Mutating a nanobody against a glyoxalase

The target is a glyoxalase from Coriobacteriales.

Target sequence: MLDHLIIRVSDPEVMVPYYERVMATLGYHKGVEYPGGTQFANDEDGDSVWISPAKEGVAPSPSHYAWRAKTTADVQAFYEAALDGGTDNGVPGPRDYHPGYYACFVLDPEGNNIEAVLHDYEG

Starting nanobody: QVQLVESGGGLVQAGGSLRLSCAASGYTSSFDFIGWFRQAPGKEREGVAAMSLIEDEPLYADSVKGRFTISRDKGKNTVYLQMDSLKPEDTATYYCAAFRLSATRPSDAQWGQGTQVTVSS

Computed backbone of the complex, before any changes:
Amino acid sequence: MLDHLIIRVSDPEVMVPYYERVMATLGYHKGVEYPGGTQFANDEDGDSVWISPAKEGVAPSPSHYAWRAKTTADVQAFYEAALDGGTDNGVPGPRDYHPGYYACFVLDPEGNNIEAVLHDYEG
Amino acid sequence: QVQLVESGGGLVQAGGSLRLSCAASGYTSSFDFIGWFRQAPGKEREGVAAMSLIEDEPLYADSVKGRFTISRDKGKNTVYLQMDSLKPEDTATYYCAAFRLSATRPSDAQWGQGTQVTVSS
């Protein structure tokens, strides 16, 4: 189980509000906020995601993050929230990767490929 | 349990300086961050400066960069806030806080009682 993730960003003024909207669709709330970052926490599972400024002189590398969603409606809400400031990278729908795989993909404002996914879609 | 004890607050004229101290005492624990927050009457509490205890890295709010310096005594789990070129806008209650990355709410942090800083014009 992942306890917490730190996503380093070049522009926290853009990325913090973006992730606030996006992570809320998966049941995260804004938690701790201080000069070194902003936390989005999940009371049900106790995990968190931090949006933190990149260290001076170190550019962040785009990565792929996938969060488990509970319903297809959550995947659709995540997708719609993520498109505001992001770029479409895969509409919500089933995928041929595994039986029951239902997901969406969006590139966030800094080019990270973000995904919401569930594995028990019975379509 | 852990207690955070602030000291160094007071009344100072604009342009002056103060040094705040925050010492962790009590039961041994490790925190990931320790730092300073402030709250003026009628305003929300805001982060001022913090020290990552993992990376030994100072972090500052834009409003205090160049005027405030956070530092720590690595042997004592004590952090200091040197506040120079103080302005009336810096008047607030200053709180020391320590937290781990696993904290999910501000109430999960350990907070000191606060120390008053008043900057007269």

Every structure and binding effect described here is computed, not measured.

The first step, A103Y+R105T, changes two CDR3 residues whose contacts are unknown, since the starting nanobody cannot be placed reliably on the target. Is it harmful or helpful?

Prediction: Neither, apparently. The placement stays uncertain, and the starting sequence remains the working design.

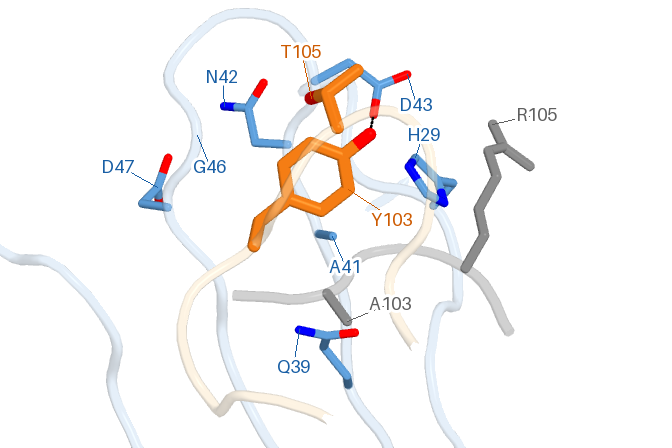
A103Y+R105T near target Gln39, Ala41 and Asp43, with the old binder overlaid on the new pose, old side chains gray, new ones orange and target residues blue. Dashes in these pictures mark polar contacts in a single prediction; the text counts only contacts that most of the models share.

E55I+L101R removes a charge from CDR2 and adds one to CDR3, again at residues with no known partners. What does it do to the interaction?

Prediction: Nothing notable. No clear binding mode emerges, and the mutations are dropped.

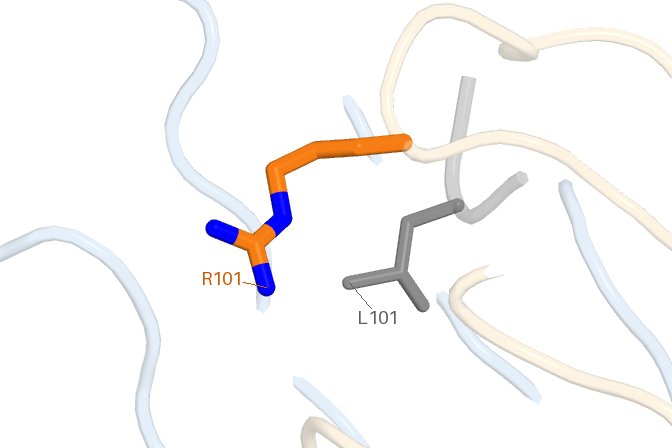
L101R, with the old binder overlaid on the new pose and no target residue near enough to draw.

L59G+L101G strips two leucines, their contacts also unknown, from CDR2 and CDR3. Does it leave binding intact?

Prediction: Yes, essentially untouched, though the pose is still unsettled. The working design stays as it is.

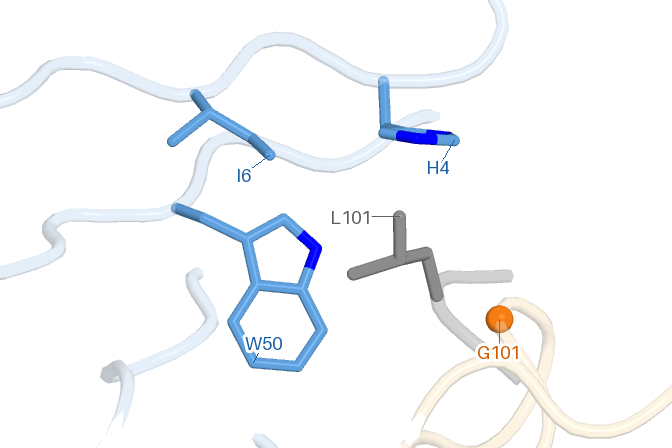
L101G beside target His4, Ile6 and Trp50.

S102P+R105D puts a rigid proline and a reversed charge into the still unplaced CDR3. In which direction does it push binding?

Prediction: Downward. There are no trustworthy contacts to explain why, and the pair is discarded.

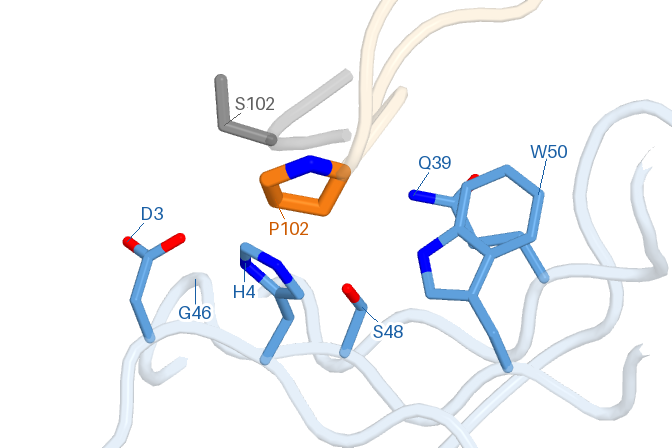
S102P near target Asp3, His4 and Gly46.

L101F+A103I enlarges two hydrophobic CDR3 residues with no established partners. Does the nanobody now bind more or less avidly?

Prediction: More avidly, it seems, and this becomes the working design. A credible pose appears, with binder Phe101 against target His4 and Trp50, and binder Ile103 grazing target Val32 and Gln39. A phenyl ring plausibly suits those aromatic strand residues, although either mutation could contribute.

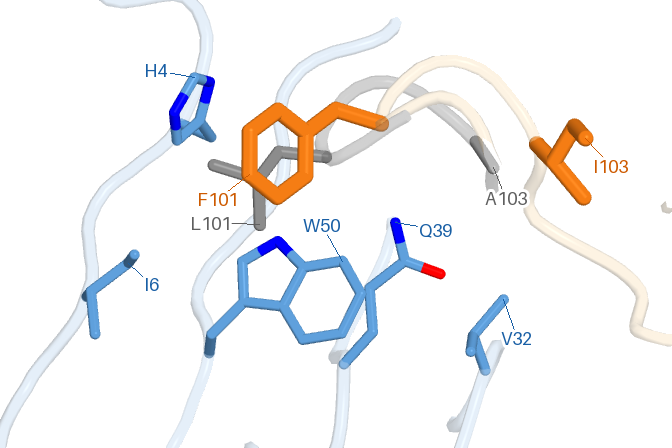
L101F+A103I among target His4, Val32, Gln39 and Trp50.

In CDR1, Ser29 makes no lasting contact, while Phe33 rests on target Tyr34 and Trp50. Is binding impaired by S29F+F33V?

Prediction: Not at all; it is greatly enhanced, and both mutations are kept. Binder Val33 touches only target Tyr34, but binder Phe99 now reaches target Tyr34 and Trp50, and binder Thr104 meets target Gly46. The smaller valine may make room for CDR3 to settle. Binder Phe29 finds no stable partner, though an indirect contribution is possible.

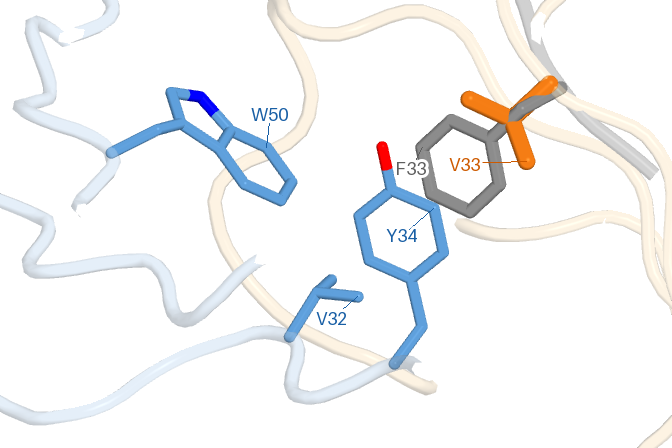
F33V beside target Val32, Tyr34 and Trp50.

In CDR3, Ser102 brushes target Asp3, His4 and Gly46, while Ile103 leans on target Val32 and makes a backbone hydrogen bond with target Gln39. Is S102R+I103V harmful or helpful?

Prediction: Harmful, apparently, so it is dropped. Binder Arg102 and Arg105 gain salt bridges to target Asp3 and Asp43, respectively, and new hydrogen bonds form. However, binder Val103 loses target Val32, and CDR2 gives up contacts with target Arg8, Pro35 and Lys55. Those losses seem to outweigh the polar gains.

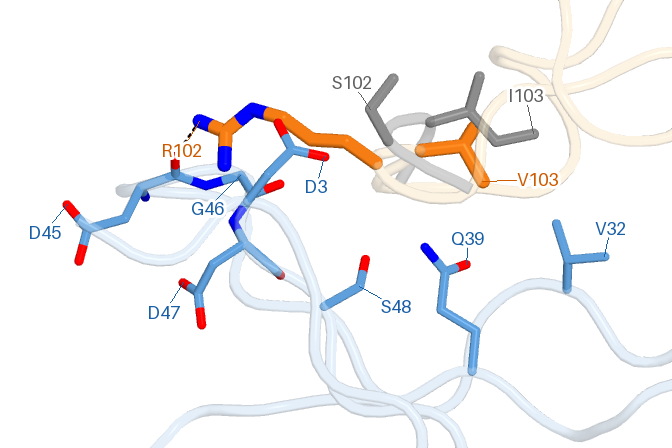
S102R+I103V with target Asp3, Val32, Gln39 and Gly46.

Also in CDR3, Phe101 sits against target His4, Ile6 and Trp50, and Pro106 against target Gly31 and Val32. What does F101Q+P106G do to the interaction?

Prediction: It loosens it, and the working design stands. Binder Gln101 adds a hydrogen bond to target Tyr34 but loses target Ile6, and binder Gly106 holds nothing steadily. Binder Phe99 and Thr104 also let go of target Trp50 and Ala41, respectively. Reduced packing and a floppier loop are plausible causes.

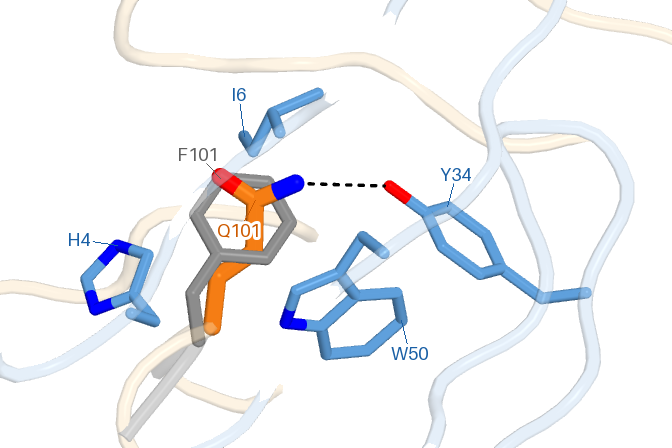
F101Q among target His4, Ile6, Tyr34 and Trp50.

In CDR2, Glu55 forms a salt bridge with target Lys55, and Leu59 covers the target loop at Pro35 and Gly36. Does E55W+L59A leave binding intact?

Prediction: Yes, and it improves it, giving a new working design. Binder Trp55 lies on target Ile6 and Arg8, while binder Ala59 retains only target Pro35, and binder Pro106 loses target Gly31. A broad indole can cover both an aliphatic side chain and an arginine, which may be worth more than the old salt bridge.

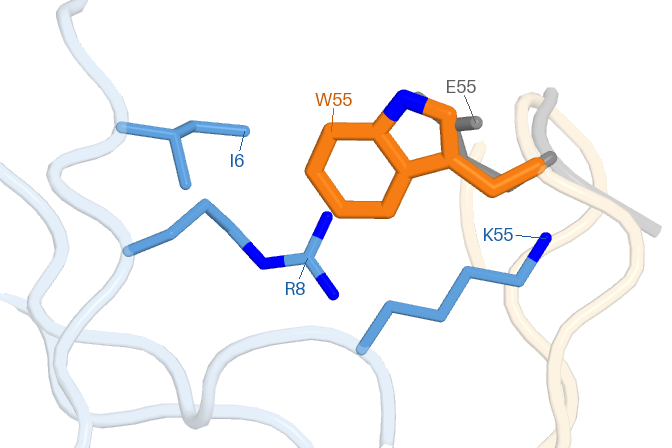
E55W near target Ile6, Arg8 and Lys55.

Val33 in CDR1 contacts target Tyr34, and Ser102 in CDR3 skims target Asp3 and His4. In which direction does V33F+S102G push binding?

Prediction: Downward, so neither mutation stays. Binder Gly102 keeps the same faint contacts. The restored Phe33 regains target Trp50, but binder Phe99 loses target Tyr34 and Trp50, and binder Thr104 loses target Ala41. The two phenylalanines may compete for one patch here, though glycine's flexibility could also matter.

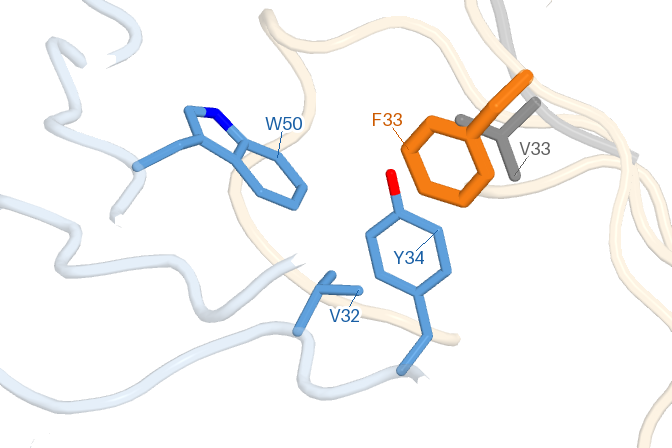
V33F beside target Val32, Tyr34 and Trp50.

V33F+A59L restores two starting residues where the binder's valine touches target Tyr34 and its alanine touches target Pro35. Does the nanobody bind more or less avidly?

Prediction: Far less avidly, it seems, and the pair is rejected. Binder Phe33 keeps target Tyr34, and binder Leu59 adds target Gly36. Binder Phe99 loses nothing this time, so the contacts do not explain the large drop.

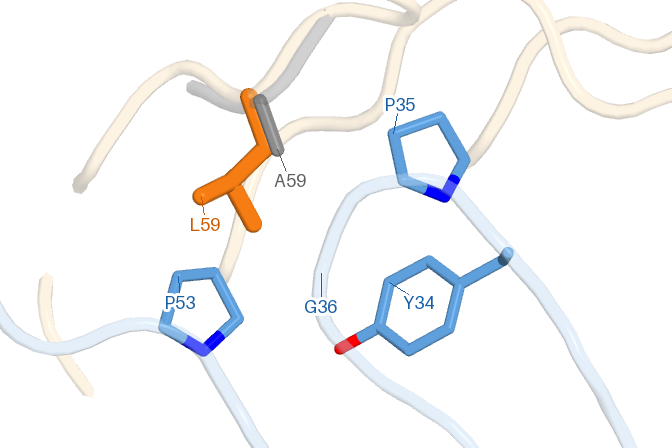
A59L near target Tyr34, Pro35 and Gly36.

In CDR2, Trp55 covers target Ile6 and Arg8, while Glu57 forms a salt bridge with that arginine and touches target Lys55. Is binding impaired by W55E+E57T?

Prediction: Yes, impaired, and the working design is unchanged. Binder Glu55 pairs with both target Arg8 and Lys55, but binder Thr57 has no stable partner. Relocating the acid apparently cannot replace having a ring and an acid together.

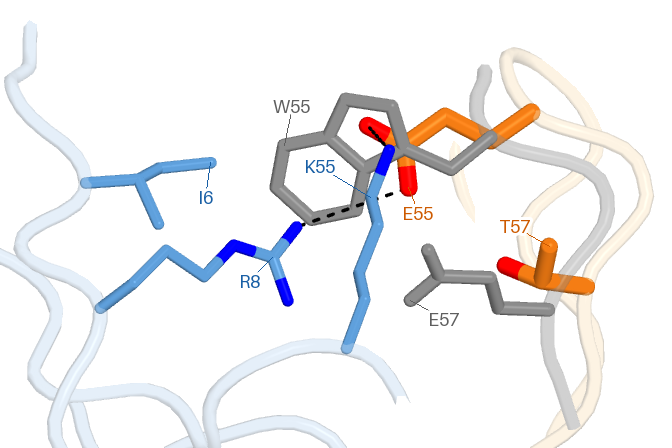
W55E+E57T facing target Ile6, Arg8 and Lys55.

Ala59 in CDR2 touches target Pro35, and Phe99 in CDR3 nestles among target Val32, Tyr34 and Trp50. Is A59T+F99L harmful or helpful?

Prediction: Harmful, apparently, so it is set aside. Binder Thr59 gains a hydrogen bond to the backbone of target Gly36, but binder Leu99 loses target Tyr34 and only grazes the other two partners. The lost aromatic packing is the likelier cause.

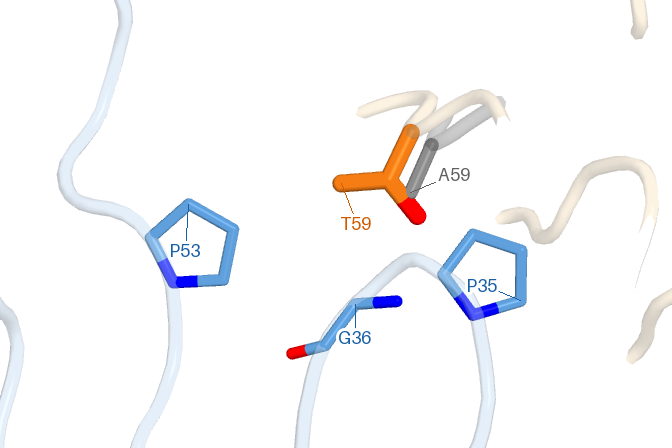
A59T near target Pro35, Gly36 and Pro53.

Binder Trp55 rests on target Ile6 and Arg8, and binder Phe101 on target His4, Ile6, Tyr34 and Trp50. What does W55K+F101H do to the interaction?

Prediction: It loosens it, and both mutations are dropped. Binder Lys55 gives up the packing and brings a positive charge close to target Arg8, while binder His101 loses target Tyr34. Repulsion and a smaller, more polar ring could both contribute.

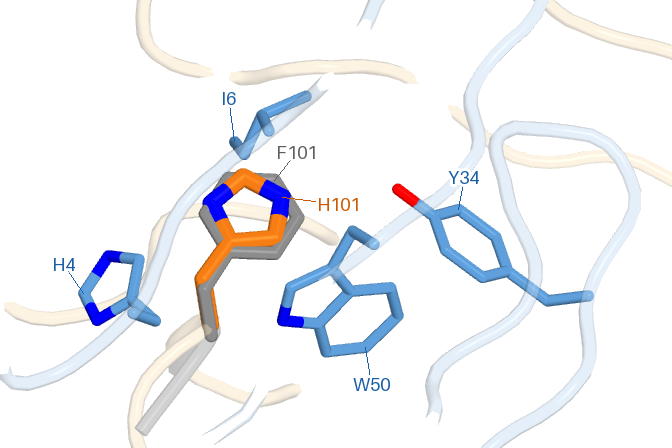
F101H among target His4, Ile6, Tyr34 and Trp50.

Binder Glu57 pairs with target Arg8 and touches target Lys55, while binder Ile103 contacts target Val32 and Gln39. In which direction does E57W+I103H push binding?

Prediction: Downward, so it is not adopted. Binder Trp57 lies against both basic residues but cannot form a salt bridge. Binder His103 keeps the backbone hydrogen bond with target Gln39 but loses target Val32. Either loss could account for the decline.

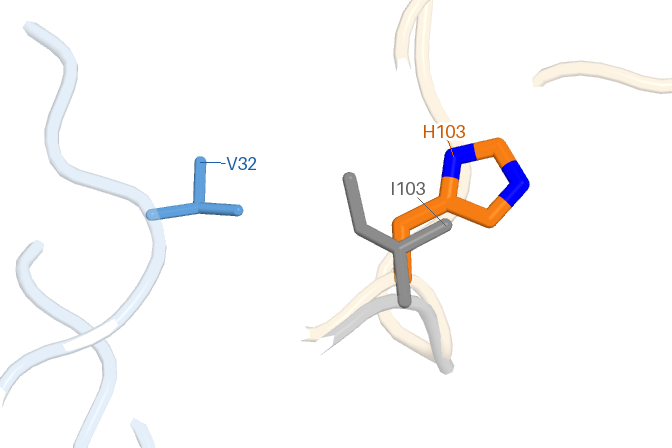
I103H beside target Val32.

The best design overall carries S29F+F33V+E55W+L59A+L101F+A103I. It is predicted to bind far better than the starting nanobody, with moderate confidence in the modelled interface.

Final nanobody: QVQLVESGGGLVQAGGSLRLSCAASGYTFSFDVIGWFRQAPGKEREGVAAMSLIWDEPAYADSVKGRFTISRDKGKNTVYLQMDSLKPEDTATYYCAAFRFSITRPSDAQWGQGTQVTVSS

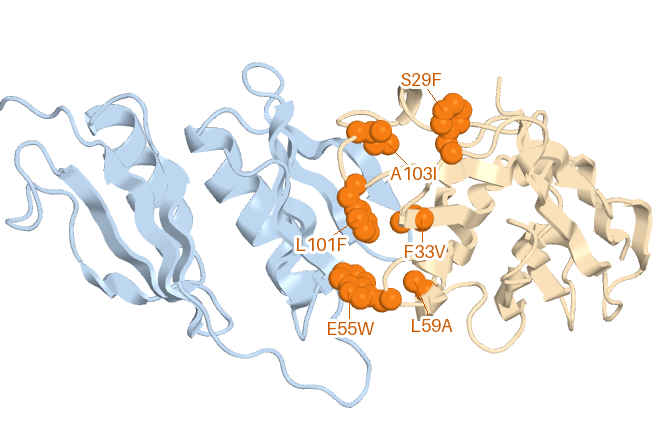
The final complex, with the target pale blue, the binder pale orange and side chains that differ from the start as orange spheres.

Because mutations come in pairs, each position's preference is an inference. The predictions chiefly favor hydrophobic packing across the target's strands. In CDR3, that means Phe99 and Phe101 around target Tyr34 and Trp50, with Ile103 reaching target Val32. A compact Val33 in CDR1 joins binder Phe37 and Ala50 against target Tyr34. In CDR2, they favor aromatic Trp55 over target Ile6 and Arg8, acidic Glu57 paired with that arginine, and small Ala59 at target Pro35.

The predictions argue against a bulky ring at binder position 33, smaller or more polar replacements at 99, 101 and 103, losing the acid at 57, and a positive charge beside target Arg8. Extra salt bridges and hydrogen bonds do not improve predicted binding in the steps that also sacrifice hydrophobic packing.